Biochemist: What surface does this nanobody cover on its target, the alpha-amylase SusG-like C-terminal domain-containing protein from Alkalibacterium sp. 20?

The target sequence is: MRKEHDILVKGSFKLTLPDDPQIFAYERELDNEKWTVIANLSDTEQARSIHNTAVQALISNYDKKEYDLADLKLKPYEAFVFRNE

The starting nanobody is: EVQLVESGGGLVQAGGSLRLSCAASGSTYNINFMGWYRQAPGKQRVVVASIDTEGNTNYSNSVKGRFTISRDNAKNTVYLQMNSLKPEDTAVYYCWLLDLNANLYWGQGTQVTVSS

Folding the sequences together gives this model.
């Protein structure tokens, strides 16, 4: 069900880290709901401080449940999706 | 479950052009973004360009105005037109694909060498 959620494809689009050389991040907004995707496109662990909060993953290719955006560490090719509050 | 095959790399003199292609096959019904990253010898991989199914594009600052990403949705293929090539563009170029389930796929890479 969540694999085919329209917000990830049809929602309005905004790239949130456009100058980051390794991290690909964007948000989609549809019907007052906003989701964010963050992906480490590199083959090395990457660390970033993005926001002063932790979030619950809706989807993670490493099957993690929670990510700390204040001390975000992503393994190679790690990507996840969360719902913005 | 997705395979990516790059082509079009080679040796070219500075100021020249190349066009890279990347074809996606397999379970391609969930494609979200496709793009390119490159890795020069001894350097970290860096994102070059991305494109989604709606045609939204993004480029790194080092290639803006010189490189153009495009896609053929019917063939699940992306292209990177590289113009005004510089020696610092020398790298292995990898195609990448991010699907709607946050899975990342990448190809085996194609070498681009720009001589001065």
């Amino acid at each position: 069900m969540r694999k085919e959620h329209d917000i990830l494809v049809k929602g309005s689009f905004k790239l949130t880290l456009p100058d980051d050389p390794q991290i690909f991040a964007y948000e989609r907004e549809l019907d007052n709901e906003k989701w964010t995707v963050i992906a480490n496109l590199s083959d090395t662990e990457q660390a970033r401080s993005i926001h002063n909060t932790a979030v619950q993953a809706l989807i993670s290719n490493y099957d993690k449940k929670e990510y700390d955006l204040a001390d975000l560490k992503l393994k190679p090719y790690e990507a996840f999706v969360f719902r913005n509050e | 479950e997705v395979q990516l095959v790059e082509s079009g790399g080679g040796l070219v003199q500075a100021g020249g052009s190349l066009r890279l292609s990347c074809a996606a096959s397999g379970s391609t019904y969930n494609i979200n973004f496709m793009g390119w990253y490159r890795q020069a010898p001894g350097k970290q991989r860096v994102v070059v360009a991305s494109i989604d199914t709606e045609g939204n594009t993004n480029y790194s600052n080092s290639v803006k105005g010189r490189f153009t990403i495009s896609r053929d949705n019917a063939k699940n293929t992306v292209y990177l037109q590289m113009n005004s090539l510089k020696p610092e563009d020398t790298a292995v170029y990898y195609c990448w694909l991010l699907d709607l389930n946050a899975n990342l796929y990448w190809g085996q890479g194609t070498q681009v060498t720009v001589s001065s």

Structural biologist: It covers a largely hydrophobic face of strands bearing target Phe13, Phe24, Tyr26, Tyr77 and Ala79, along with nearby loops and helical residues Leu8 and Val9. Numbering is sequential along each chain, with no antibody scheme. Every structure and outcome here is a computed prediction, plausible but untested by experiment.

Biochemist: In the binder's CDR3, Leu100 rests against target Leu8 and Val9. How does leucine 100 to isoleucine fare compared with the starting design?

Structural biologist: It is predicted to fare about equally, so leucine stays. Isoleucine lies against target His5 and Leu8. Binder Asn32 gains a hydrogen bond to the target's Leu8 backbone, while binder Leu98 leaves target Phe24, so gains and losses may cancel.

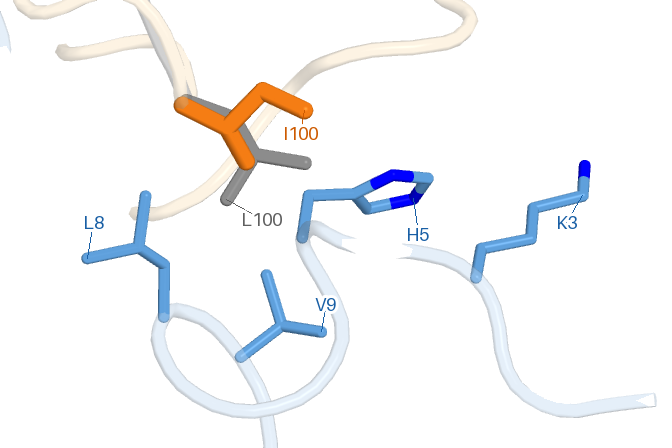
Leucine 100 to isoleucine, with the old side chain gray, the new one orange, and target Lys3, His5, Leu8 and Val9 blue. These views use one predicted model apiece and draw its polar contacts as dashes; a bond that most other predictions lack is treated as absent in the text.

Biochemist: Binder Ser50, in CDR2, touches target Phe24. Tighter or looser binding after serine 50 to threonine?

Structural biologist: Neither, in the model, and serine stays. Threonine meets the same ring, and its extra methyl group seems to add little.

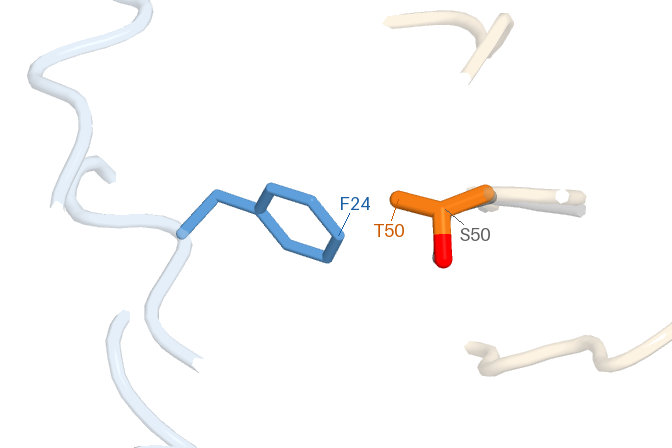
Serine 50 to threonine, with target Phe24.

Biochemist: At that same contact with target Phe24, does serine 50 to leucine damage binding?

Structural biologist: It doesn't; predicted binding is stable. Leucine also sits against Phe24 but finds no further partner, which may be why the added bulk earns nothing. Serine is kept.

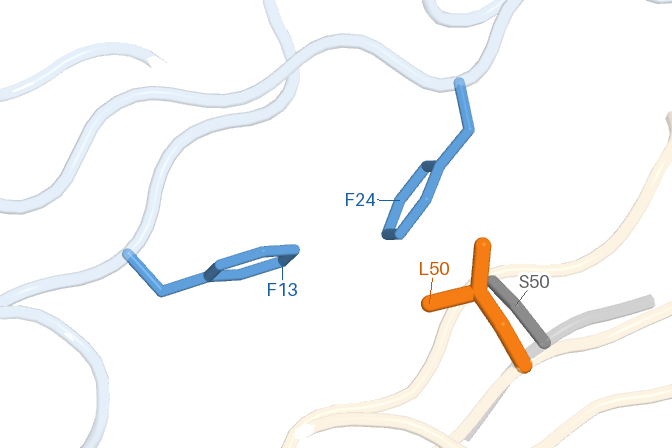
Serine 50 to leucine, with target Phe13 and Phe24.

Biochemist: Binder Ala102, in CDR3, touches target Ala79 and makes a backbone hydrogen bond to target Asn61. Does the alanine 102 to glycine mutant bind better or worse?

Structural biologist: Worse; predicted binding drops, and alanine stays. The mutant cannot be placed reliably on the target, so its contacts are unknown. Losing the methyl group may cost packing and make the loop more flexible.

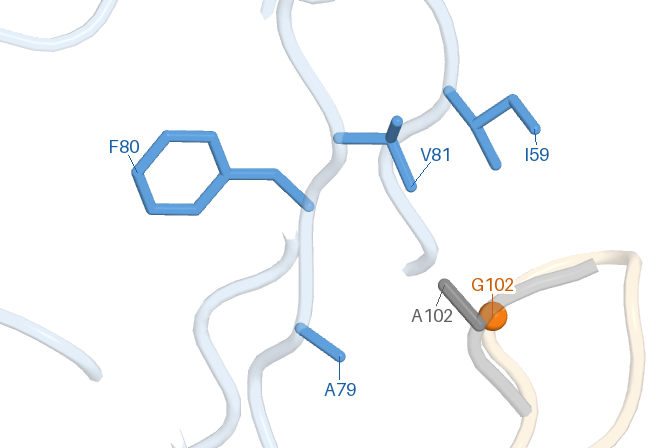
Alanine 102 to glycine, with target Ile59, Ala79, Phe80 and Val81.

Biochemist: Further along CDR3, Leu104 lies against target Leu41 and Tyr77. In what direction, if any, would leucine 104 to threonine move binding?

Structural biologist: It is expected to stay put, so leucine remains. Threonine trades that packing for a hydrogen bond to the target's Tyr77 backbone, which may compensate.

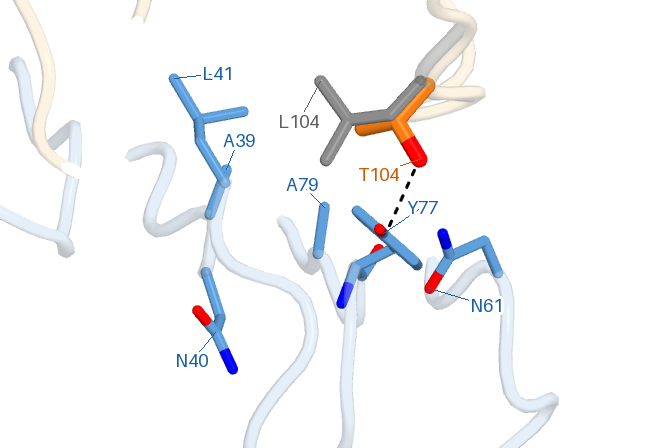
Leucine 104 to threonine, with target residues including Leu41 and Tyr77.

Biochemist: Binder Asn58, in CDR2, contacts target Leu15. Is asparagine 58 to isoleucine positive, negative or null for affinity?

Structural biologist: Null, by prediction, and asparagine stays. Isoleucine reaches target Phe13 and Phe24 as well as Leu15. The contacts don't explain why this broader packing brings no gain.

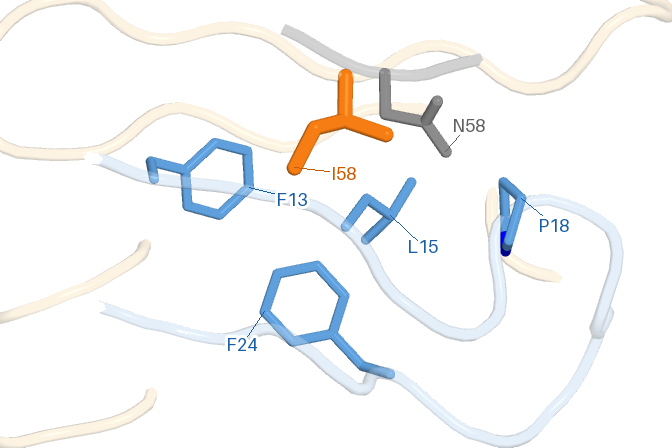
Asparagine 58 to isoleucine, with target Phe13, Leu15, Pro18 and Phe24.

Biochemist: Trp96, in the binder's framework, presses against target Phe24 and Leu41. How does tryptophan 96 to threonine fare?

Structural biologist: It is predicted to fare far worse, so tryptophan stays. No trustworthy bound arrangement emerges. A small polar side chain probably cannot cover the hydrophobic patch that the broad indole ring spans.

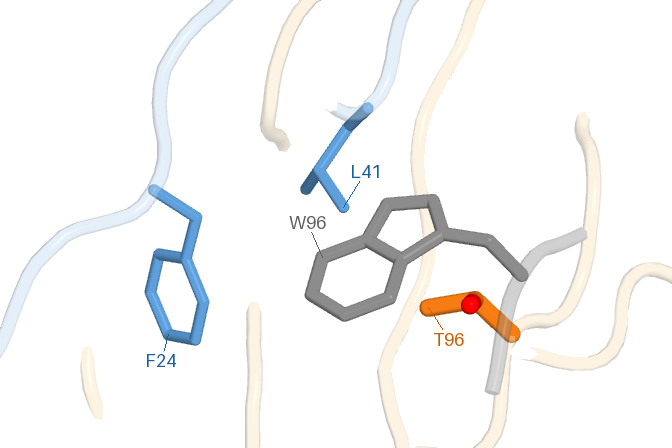
Tryptophan 96 to threonine, with target Phe24 and Leu41.

Biochemist: Binder Glu54, in CDR2, only grazes target Val9. Tighter or looser after glutamate 54 to glutamine?

Structural biologist: Tighter, in the model, and this becomes the best design so far. Glutamine hydrogen-bonds to the target's Val9 backbone, and binder Asn32 gains a hydrogen bond to target Arg28. The likely advantage is that an amide can donate a hydrogen bond to a backbone carbonyl, which a charged carboxylate cannot.

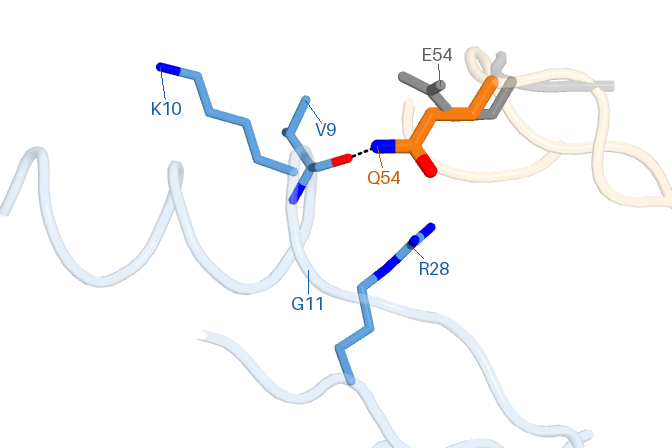
Glutamate 54 to glutamine, with target Val9, Lys10, Gly11 and Arg28.

Biochemist: With Gln54 carried forward, binder Leu100 contacts target His5, Leu8 and Val9. Does leucine 100 to alanine damage binding?

Structural biologist: It doesn't; computed binding holds steady, and leucine is kept. Alanine only brushes those residues and target Ile59. Binder Gln54 gains packing and a hydrogen bond to the backbone at target Lys10, and binder Leu98 shifts from target Phe24 to Tyr26. Either these changes compensate, or packing at position 100 contributes little.

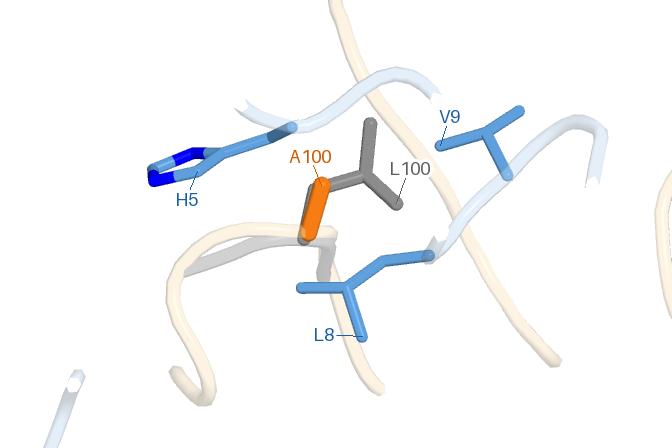
Leucine 100 to alanine, with target His5, Leu8 and Val9.

Biochemist: Binder Tyr29, in CDR1, has no lasting contact with the target. Does the tyrosine 29 to glutamate mutant bind better or worse than the best design so far?

Structural biologist: Neither; predicted binding is about the same, and tyrosine stays. Glutamate finds no stable partner either, so the position probably lies outside the working interface.

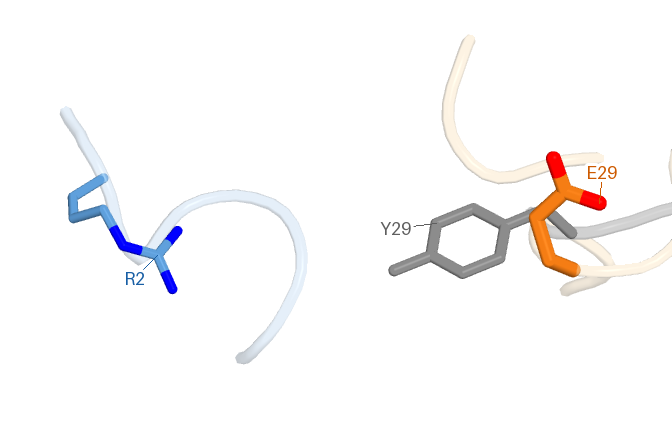
Tyrosine 29 to glutamate, with target Arg2.

Biochemist: Binder Ala102 still touches target Ala79, with its backbone bonded to target Asn61. Which way, if any, would alanine 102 to methionine move binding?

Structural biologist: Sharply upward, by prediction, making this the best design so far. Methionine keeps the backbone bond and nestles among target Val37, Ile59, Ala79, Phe80 and Val81. Its long, flexible side chain appears to fill a hydrophobic pocket that alanine hardly enters, outweighing the loss of binder Leu98's contact with target Phe24.

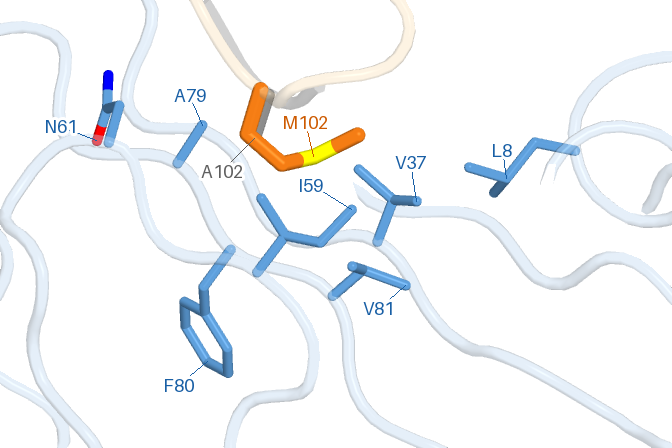
Alanine 102 to methionine, with target residues including Val37, Ile59, Ala79, Phe80 and Val81.

Biochemist: In the binder carrying Gln54 and Met102, Ser50 touches target Phe24. How would you rate serine 50 to aspartate for affinity?

Structural biologist: Negative, in the model, so serine stays. Aspartate still meets Phe24, and binder Leu98 regains contact with that ring. Since threonine and leucine are tolerated here, the likely cost is placing a charge against a nonpolar surface.

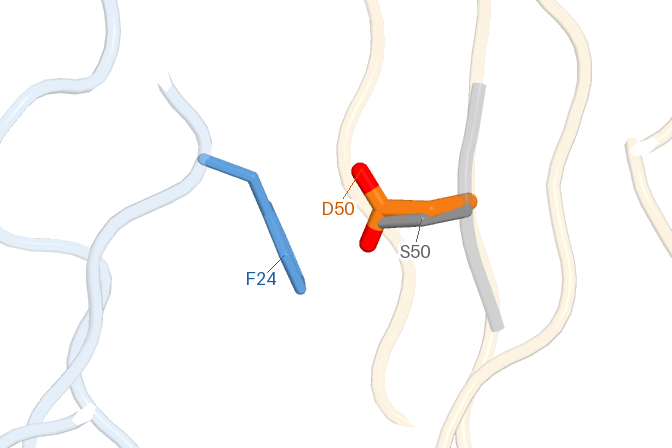
Serine 50 to aspartate, with target Phe24.

Biochemist: Binder Met102 occupies the pocket around target Val37, Ile59 and Val81, and bonds through its backbone to target Asn61. How does methionine 102 to glycine fare?

Structural biologist: Far worse, the prediction says, and methionine is kept. There is no dependable placement from which to read contacts. Glycine presumably leaves the pocket empty, consistent with alanine ranking above it and methionine above both.

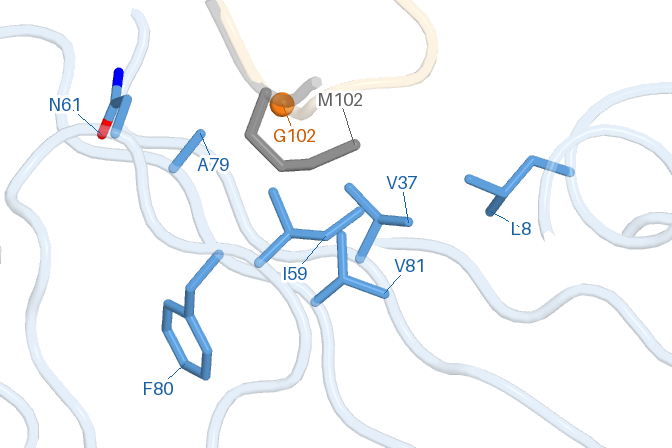
Methionine 102 to glycine, with target residues including Val37, Ile59, Asn61 and Val81.

Biochemist: Binder Asn32, in CDR1, hydrogen-bonds to target Tyr26 and Arg28. Tighter or looser after asparagine 32 to glutamate?

Structural biologist: Predicted binding is tighter, and the substitution joins the best design so far. Glutamate keeps the bond to Tyr26, lies against target Leu8 and Tyr26, and forms a salt bridge with Arg28. Binder Gln54 also gains a hydrogen bond to the target's Gly11 backbone. Pairing a negative charge with the arginine probably drives the gain.

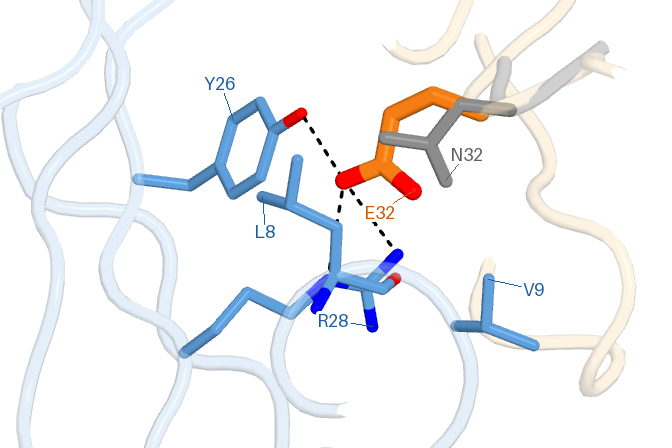
Asparagine 32 to glutamate, with target Leu8, Val9, Tyr26 and Arg28.

Biochemist: With Glu32 now in the binder, its Ser50 still meets target Phe24. Does serine 50 to threonine damage binding in this setting?

Structural biologist: It doesn't; modelled binding is stable, and serine remains. Threonine again touches only Phe24, apparently unaffected by the substitutions elsewhere.

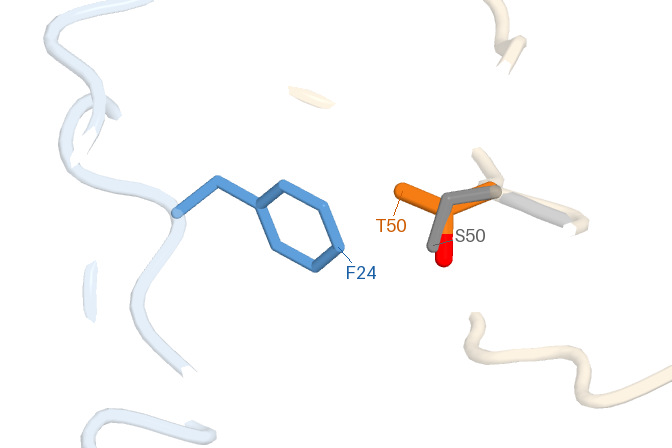
Serine 50 to threonine, with target Phe24.

Biochemist: Binder Asn101, in CDR3, just skims target His5 and Ile59. If I were ordering the asparagine 101 to histidine mutant, should I expect better or worse binding?

Structural biologist: Neither; it is expected to be about the same, so asparagine stays. Histidine makes the same glancing contacts, probably too slight for the difference to matter.

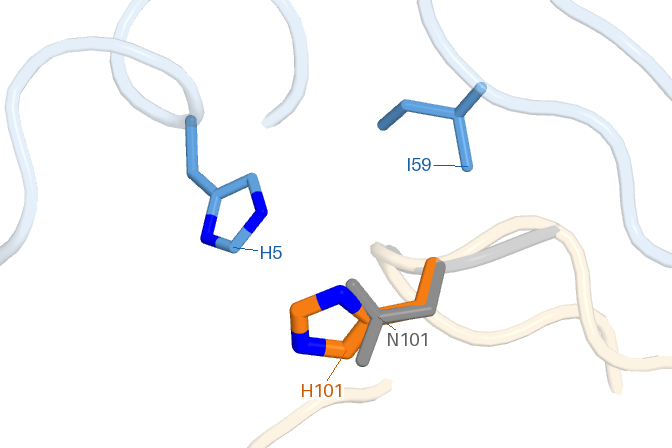
Asparagine 101 to histidine, with target His5 and Ile59.

Biochemist: Binder Glu32 lies against target Leu8 and Tyr26, hydrogen-bonds to that tyrosine and pairs with target Arg28. In what direction, if any, would glutamate 32 to histidine move binding?

Structural biologist: Steeply downward, by prediction, so glutamate stays. Histidine keeps the packing and the Tyr26 bond, and even adds a hydrogen bond to the target's Leu8 backbone. But the salt bridge disappears, as does binder Gln54's bond to target Gly11. With both asparagine and histidine ranking below glutamate, negative charge looks like the important feature.

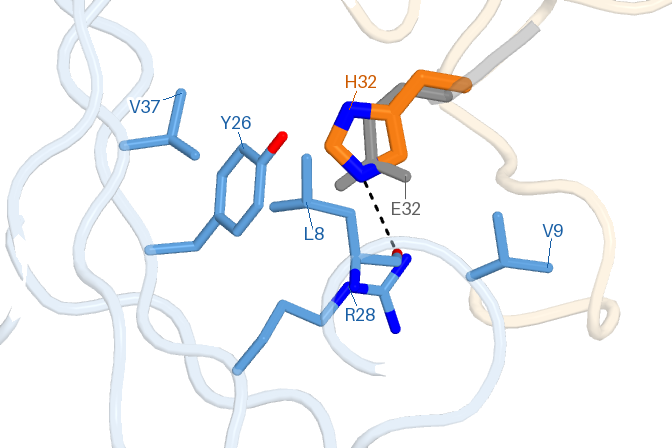
Glutamate 32 to histidine, with target Leu8, Val9, Tyr26, Arg28 and Val37.

Biochemist: Which design is best overall?

Structural biologist: The one combining glutamate 54 to glutamine, alanine 102 to methionine and asparagine 32 to glutamate. It is predicted to bind far better than the start, and its interface is modelled with confidence.

Its sequence is: EVQLVESGGGLVQAGGSLRLSCAASGSTYNIEFMGWYRQAPGKQRVVVASIDTQGNTNYSNSVKGRFTISRDNAKNTVYLQMNSLKPEDTAVYYCWLLDLNMNLYWGQGTQVTVSS

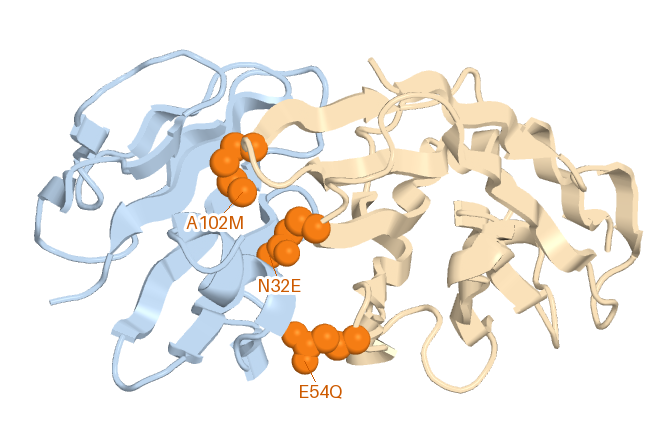
The whole final complex, with the target pale blue, the binder pale orange and the side chains that differ from the start as orange spheres.

Biochemist: So what does this target want from a binder?

Structural biologist: The predictions favor hydrophobic anchors supported by well-matched polar groups. The binder's anchors are a long nonpolar side chain at 102, where methionine reaches target Val37, Ile59, Ala79, Phe80 and Val81, and tryptophan at 96, over target Phe24 and Leu41. The favored polar groups are glutamate at 32, paired with target Arg28, and a neutral hydrogen-bond donor at 54, facing the target backbone at Val9 and Gly11.

Binder Phe33 also covers the target's aromatic patch, and binder Arg45 and Asp52 form salt bridges with target Asp43 and Arg28, respectively, though no mutant tests their worth. Binder positions 29, 58, 100, 101 and 104 accept the substitutions tried without predicted gain, and 50 accepts serine, threonine or leucine. The predictions argue against glycine at 102, a small polar residue at 96, a negative charge at 50, and giving up the negative charge at 32.